Mutating a minibinder against a DUF1795 protein

The target was a DUF1795 domain-containing protein from an unclassified Niveispirillum.

Target sequence: MRSYILQDFPSPHPPFAFNILMPKDWLWFEKEGRPTAPNGKPQLLIAYGDRGDTSLVEILALKTERPVVPADWLHEWLKANDYQILANRIIPAATGRNADVKARKMVKGRPVLFRIRTFQKDDYIYILHCFSDAETYPQVEQHFLVAAETFELTGNTKSTP

Starting binder sequence: SLYIIFLDSFDNEEDEKKFEEMLEDDDSTEEELEDYVETHAVSDFADFIFIYLVLFFSRNRKR

The predicted pose of the binder on its target:
């Protein structure tokens, strides 16, 4: 029995359209808006979460005005926001170098664990910002990995897999 | 719960309670909620991420 369903995001603002697999019965919230320039914050496109209020997958986008290495950008952003990087690797891709990061942030003494991947397409960096409270994380990490492995931009981009 | 972790980001119970009242108010907009969190929550975490967490679960509770 499949435990995942295909989610599509048909954006009226290309190139943000994408497909992704999410756990069955997870909920979603769509943010209206456009990404800002690289000197701004990443902007949320949509979030998916479980009904138990323990886990989120946030899809963010940041417009770049010049060539940017996604892994370097992510590393600096995580340090600026007080993430503790636990593991970091670079995933080669046809259109760029993508990061795959496991991190932790303490929020008033409560640990939150993250699995974060970047994707670069055209003049945007996309971030799958996945996280849960630390107690839940081992039970949901596989969902974050499935999401990251199945994320596919389907909008009007200059290259496709 | 991630929502409880976010609520702990407010410095005091008054600010937390007012935020919860804004969430229950159908007239509150997404921008008003974001502005409130940016001005009243501790900014030692990526504020956009937790703002969107709270907005996500607030809207889903109305369903």
């Amino acid at each position: 029995m499949r435990s995942y369903i295909l989610q599509d995001f048909p954006s009226p603002h290309p190139p943000f359209a994408f497909n992704i697999l999410m756990p069955k019965d997870w909920l979603w919230f769509e943010k209206e808006g456009r990404p800002t320039a690289p000197n701004g914050k990443p902007q949320l496109l949509i979030a998916y979460g479980d009904r138990g209020d323990t886990s989120l997958v946030e899809i963010l986008a940041l417009k770049t005005e010049r060539p940017v290495v996604p892994a370097d950008w992510l590393h600096e952003w995580l340090k600026a926001n007080d993430y503790q990087i636990l593991a970091n690797r670079i995933i080669p891709a046809a259109t760029g170098r993508n990061a795959d990061v496991k991190a932790r942030k303490m929020v008033k003494g409560r640990p939150v664990l993250f699995r974060i991947r970047t994707f670069q397409k055209d003049d945007y960096i996309y971030i799958l910002h996945c996280f849960s409270d630390a107690e839940t994380y081992p039970q949901v990490e596989q969902h974050f990995l499935v999401a990251a492995e199945t994320f596919e931009l389907t909008g009007n981009t200059k290259s496709t897999p | 719960s991630l929502y409880i972790i976010f609520l702990d980001s407010f410095d005091n119970e008054e600010d937390e309670k007012k935020f919860e009242e804004m969430l229950e108010d159908d007239d509150s907009t997404e921008e008003e909620l974001e502005d409130y969190v940016e001005t009243h929550a501790v900014s030692d975490f990526a504020d956009f991420i937790f703002i969107y967490l709270v907005l996500f679960f607030s809207r889903n509770r109305k369903r």

All structures and binding outcomes here are a model's in silico predictions of the interface, not measurements.

The first variant was D8L, in the binder's first helix, where the aspartate formed a salt bridge with target R110. The result was a predicted loss, and the starting sequence remained the working design. The variant could not be placed reliably on the target, but a hydrophobic side chain probably suited this charged neighbourhood poorly.

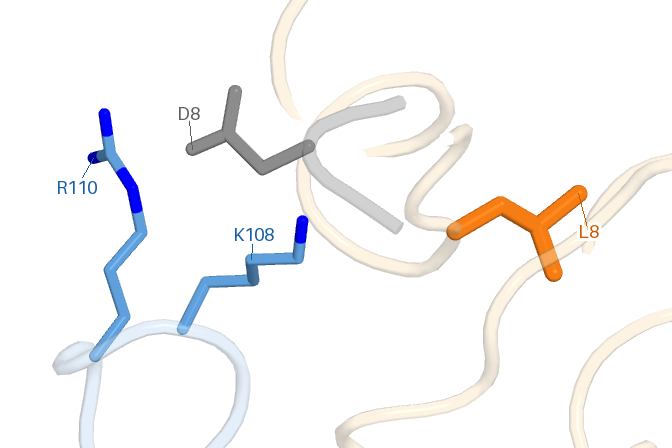
D8L laid onto the earlier design's pose near target K108 and R110, with the old side chain gray, the new one orange and target residues blue. In every panel, a dashed line is a polar contact in that particular model; only those that persist from model to model count as bonds in the text.

Y52W/R59Y changed two residues in helix 4: Y52 lay against target K31 and L44, and R59 against target F29. Predicted binding was essentially unchanged, and neither mutation was kept. W52 touched target L44 and E58, and Y59 touched target W28 and F29. Binder I5 and F45 lost contact with target V112 and F114 respectively, which may have offset any benefit.

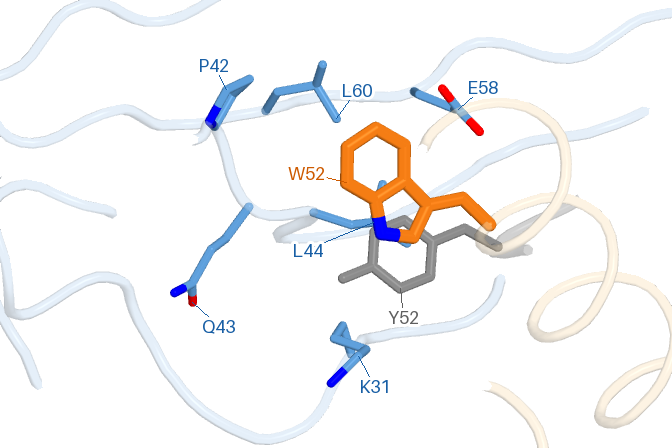
Y52W with target K31, L44 and E58.

D8L/Y52W replaced both the aspartate paired with target R110 and the tyrosine beside target K31 and L44. The modelled interface deteriorated, and the pair was dropped. No dependable pose emerged. Since D8L had done the same alone, it was the likelier cause.

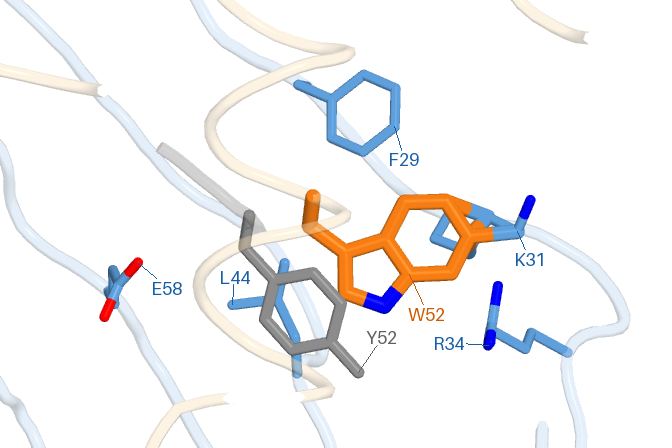
Y52W among target F29, K31, L44 and E58.

D8L/L55N/R59Y altered the partner of target R110 along with two helix 4 residues that rested on target F29. This was predicted to weaken binding and was set aside. The binder's position was again uncertain, and with D8L present, little could be inferred about the other two mutations.

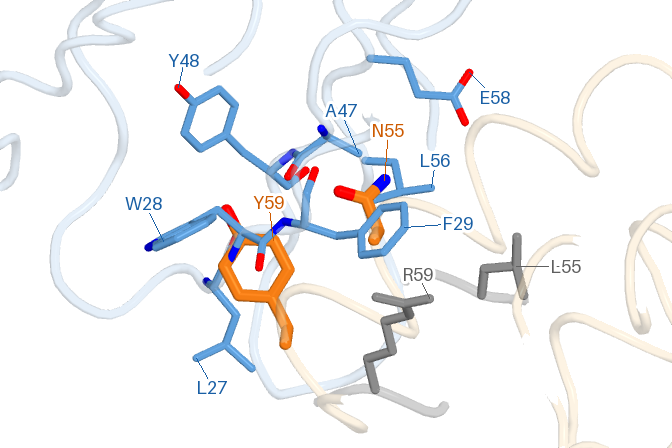
L55N/R59Y laid onto the earlier design's pose, near target L27, W28 and F29.

In F10I/Y52W/L55N, the original loop residue F10 grazed target K108, Y52 contacted target K31 and L44, and L55 lay on target F29. A predicted gain made this the working design. The binder shifted, and W52 settled against target L27, W28, F29, A47, Y48, G49 and L56. N55 stayed on target F29, while target K108 gained a backbone hydrogen bond from binder I10 and a salt bridge with binder E16. The broad indole ring plausibly suited this largely hydrophobic stretch of sheet. W52 had not reached it when paired with R59Y, so its placement seemed to depend on the accompanying mutations.

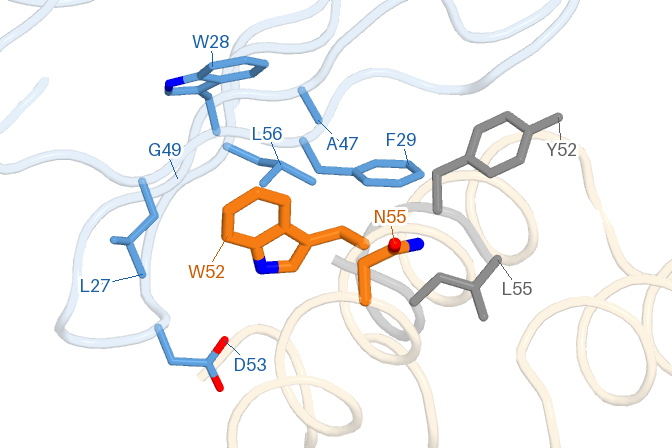
Y52W/L55N with target L27, F29, A47, G49 and L56.

Next came L2V/I51W. In helix 1, L2 touched target D53, T54, S55, L56 and F131, and its backbone hydrogen-bonded to that of D53. In helix 4, I51 met target F29, K31 and L44. The pair was expected to enhance affinity and was carried forward. V2 gave up only target F131, W51 added target E30, and binder F56 picked up target R51 and D53. Wider coverage of the strand by tryptophan may have helped, though neither mutation was tested alone.

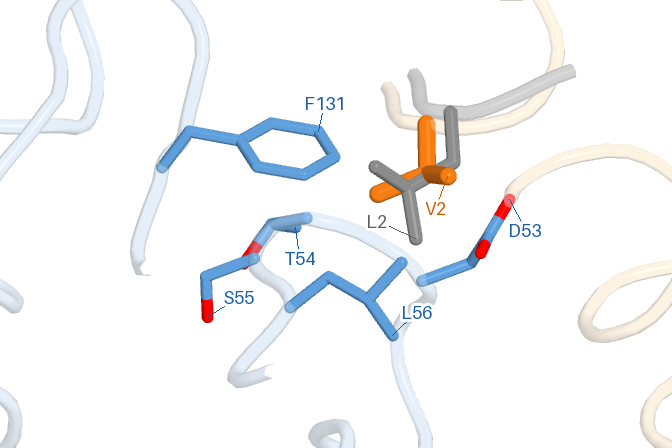
L2V beside target D53, T54, S55, L56 and F131.

E34Y/F48Y changed a helix 3 glutamate that skimmed target K31 and a helix 4 phenylalanine seated on target Q43, L44 and L60. The predicted loss was large, and the working design stood. Y34 made no lasting contact. Y48 hydrogen-bonded to the backbone of target P42 and touched target L60 and W77, but left Q43 and L44. The new hydrogen bond perhaps failed to compensate for that move.

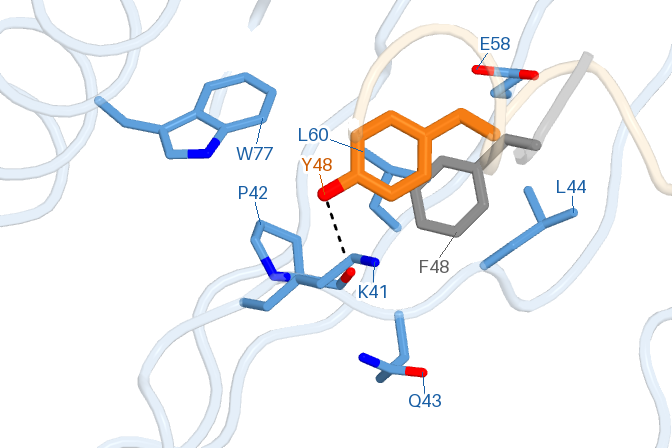
F48Y with target P42, L44, L60 and W77.

L7D/E16D introduced aspartate at two sites near target K108, which L7 in helix 1 brushed and E16 in helix 2 held in a salt bridge. The variant was predicted to weaken binding sharply and was discarded. It gave no trustworthy pose. The shorter D16 may have fallen short of the lysine, or D7 may have unsettled its helix, as aspartate often does.

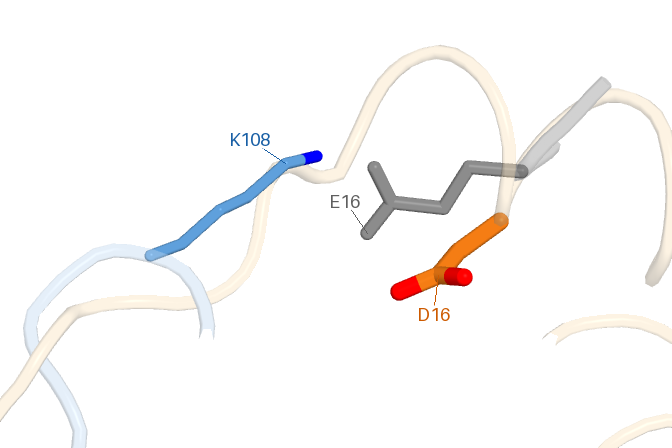
E16D laid onto the earlier design's pose, beside target K108.

E16Y/F48W/L53I replaced the salt-bridge partner of target K108, the ring on target Q43, L44 and L60, and a helix 4 leucine in marginal contact with target D53. Together they were expected to reduce affinity, so none was retained. Y16 found no stable partner, I53 remained marginal, and W48 touched target P42, L44, L60 and W77. Extra bulk at binder position 48 was one possible cause.

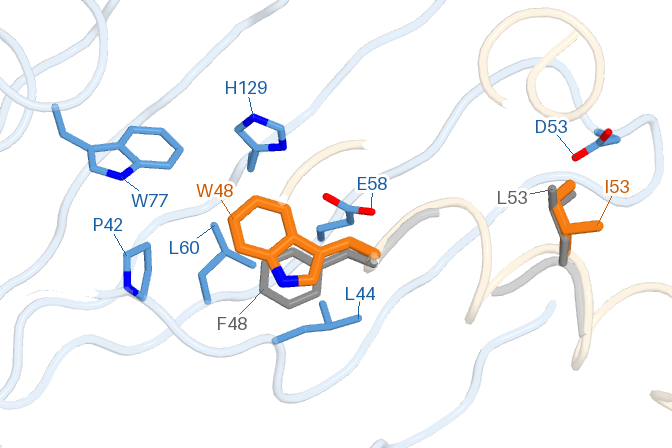
F48W/L53I with target P42, L44, D53, L60 and W77.

R59Y was then tried alone. The arginine touched target L27 and sat close to the similarly charged target R51. The modelled interface improved, and Y59 joined the working design. The tyrosine lay against target L27 and F29 and hydrogen-bonded to R51, apparently trading repulsion for a favorable contact. That repulsion had been absent from the starting pose, which may explain why Y52W/R59Y had brought no benefit.

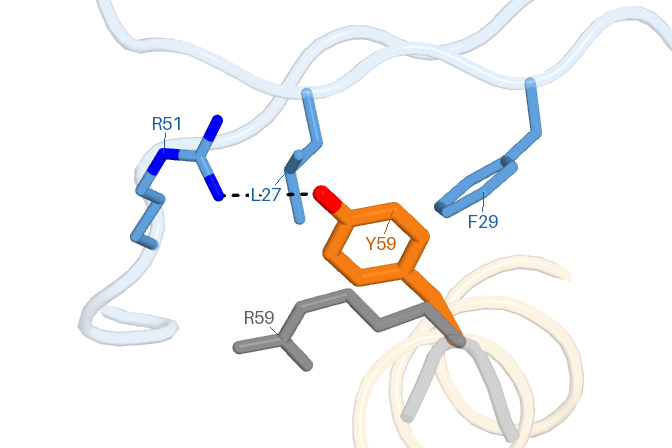
R59Y with target L27, F29 and R51.

I5F/F45V/F48K changed three hydrophobic residues. I5 contacted target V112 and D133, F45 sat among target K105, F114, H129 and F131, and F48 covered target Q43, L44 and L60. A large predicted loss ruled the variant out, and no reliable binding position was found. Shrinking F45 could have left a gap, although crowding by F5 or the charge of K48 could also have contributed.

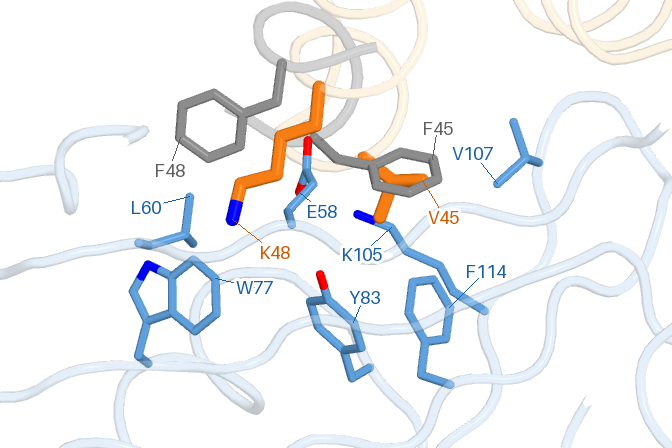
F45V/F48K with target L60, W77, K105 and F114.

In Y3A/I10V/L53M, the outgoing Y3 and I10 made backbone hydrogen bonds to target D53 and K108 respectively, and L53 only just reached target D53. The modelled interface deteriorated markedly, leaving the working design as it was. All of those contacts survived in the variant, so they did not explain the result.

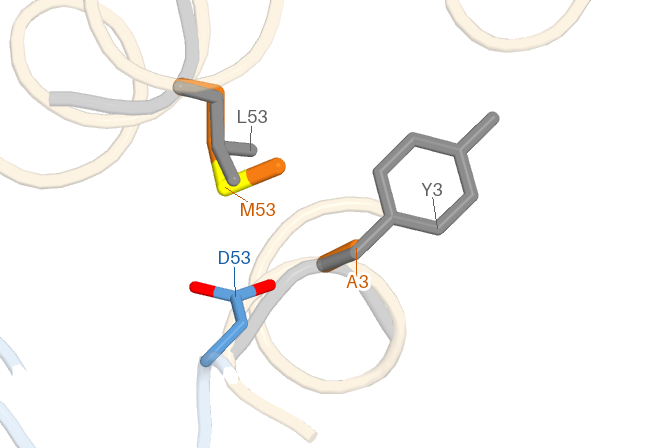
Y3A/L53M near target D53.

E16R/F48N replaced a glutamate that by now only grazed target K108, and the phenylalanine on target Q43, L44 and L60. This variant was predicted to strengthen binding and became the working design. N48 retained only target L44, and R16 brought a like charge near target K108, so the contacts offered no clear explanation. A small, neutral side chain may simply have been easier to accommodate at position 48.

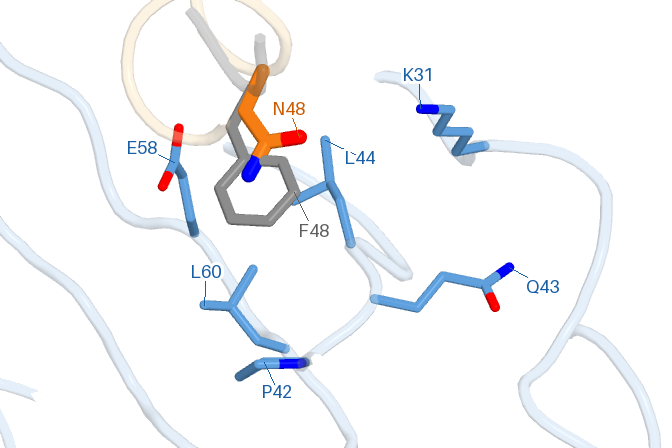
F48N with target Q43, L44 and L60.

V2L/D8L altered helix 1, where V2 lay along target D53 to L56, and D8 touched target K108 and paired with R110. It was expected to reduce affinity and was not adopted. L2 regained target F131, while L8 touched both basic residues and made a backbone hydrogen bond to target K108, but could form no salt bridge. A nonpolar residue among these charges was again a likely liability, though V2L may have shared the blame.

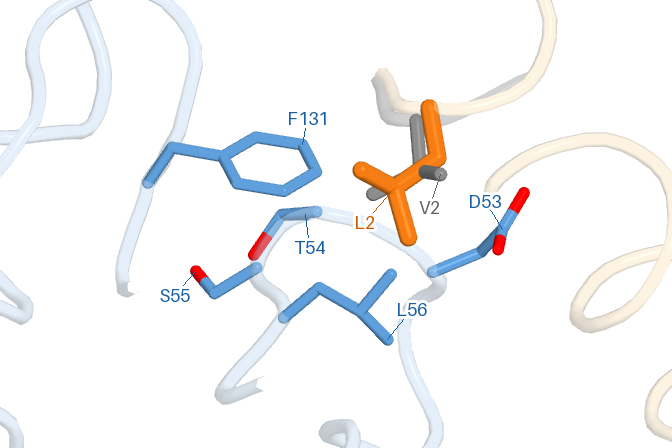
V2L beside target D53, T54, S55, L56 and F131.

I49E/Y59W changed two helix 4 residues: I49 rested on target F131, and Y59 touched target L27 and F29 while hydrogen-bonding to R51. The outcome was a large predicted loss, and both were dropped. The pose was too uncertain to interpret. Burying a carboxylate against phenylalanine would probably be costly, but a poor fit of W59 could not be excluded.

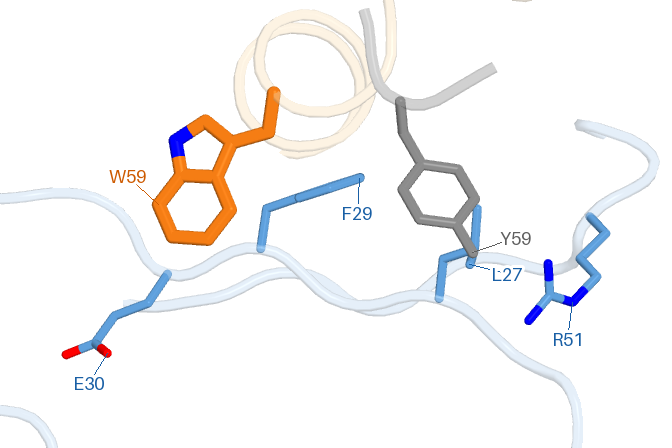
Y59W laid onto the earlier design's pose, near target L27, F29 and R51.

E34Y/F50G involved residues in helices 3 and 4, neither in sustained contact with the target. The modelled interface improved, and both entered the working design. Neither new residue engaged the target, and binder D8 lost contact with target K108, so the contacts left the gain unexplained. The result did suggest that F48Y had been the more damaging half of E34Y/F48Y.

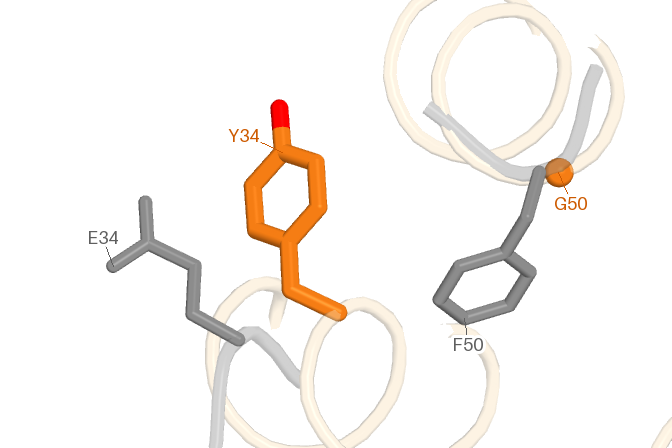
E34Y/F50G, with no target residue close enough to be drawn.

D8R reversed the charge of the residue salt-bridged to target R110. Predicted binding stayed about level, and D8 was retained. R8 sat near the like charge of target R110 but hydrogen-bonded to the backbone of target K108. That lysine also gained a salt bridge with binder D11 and was no longer close to binder R16. These changes may have balanced out, suggesting that the original salt bridge was replaceable.

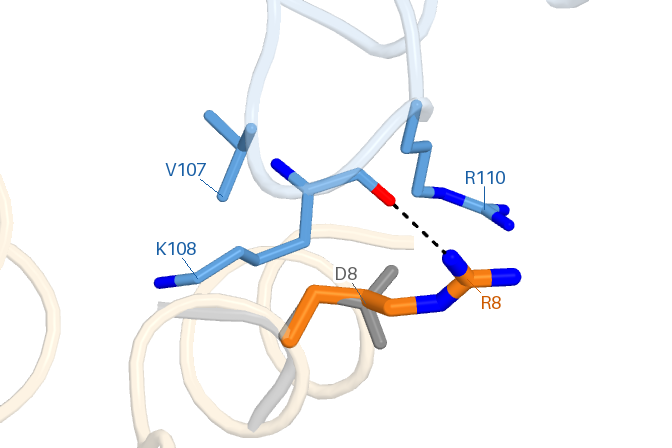
D8R with target V107, K108 and R110.

The best design overall carried L2V/F10I/E16R/E34Y/F48N/F50G/I51W/Y52W/L55N/R59Y. It showed a large predicted gain over the start, with a confidently modelled interface.

Final binder sequence: SVYIIFLDSIDNEEDRKKFEEMLEDDDSTEEELYDYVETHAVSDFADNIGWWLVNFFSYNRKR

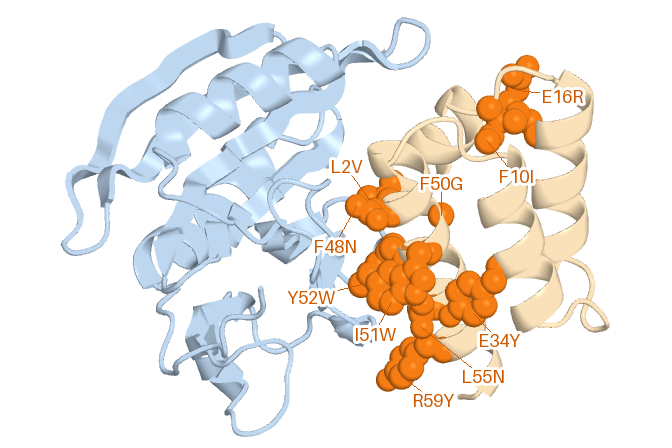
The final complex, with the target pale blue, the binder pale orange and side chains that differ from the start shown as orange spheres.

The predictions favored a binder that laid aromatic side chains from helix 4 across the target's strands. Binder W52 covered the patch around target L27, F29, A47 and L56, flanked by W51 on target F29 to K31 and L44, and by F56 on target L27, R51 and D53. Tyrosine at binder position 59, on target L27 and F29, was the only gain traced to a single mutation, although its hydrogen bond to R51 was absent from the final model. Binder F45 and I49 supplied hydrophobic contact around target F131. In helix 1, the favored design had a compact V2 with a backbone hydrogen bond to target D53, a nonpolar I5 on target V112, and a charged residue at position 8, where either sign was tolerated. Asparagine sufficed at binder positions 48 and 55.

The predictions argued most clearly against leucine at binder position 8, and against arginine at 59 when it lay near target R51. With less certainty, because the mutations came in groups, they disfavored tyrosine, tryptophan or lysine at binder position 48, a smaller residue at 45, a larger one at 5, an acid at 49, tryptophan at 59, aspartates at 7 and 16, and the combination Y3A/I10V/L53M.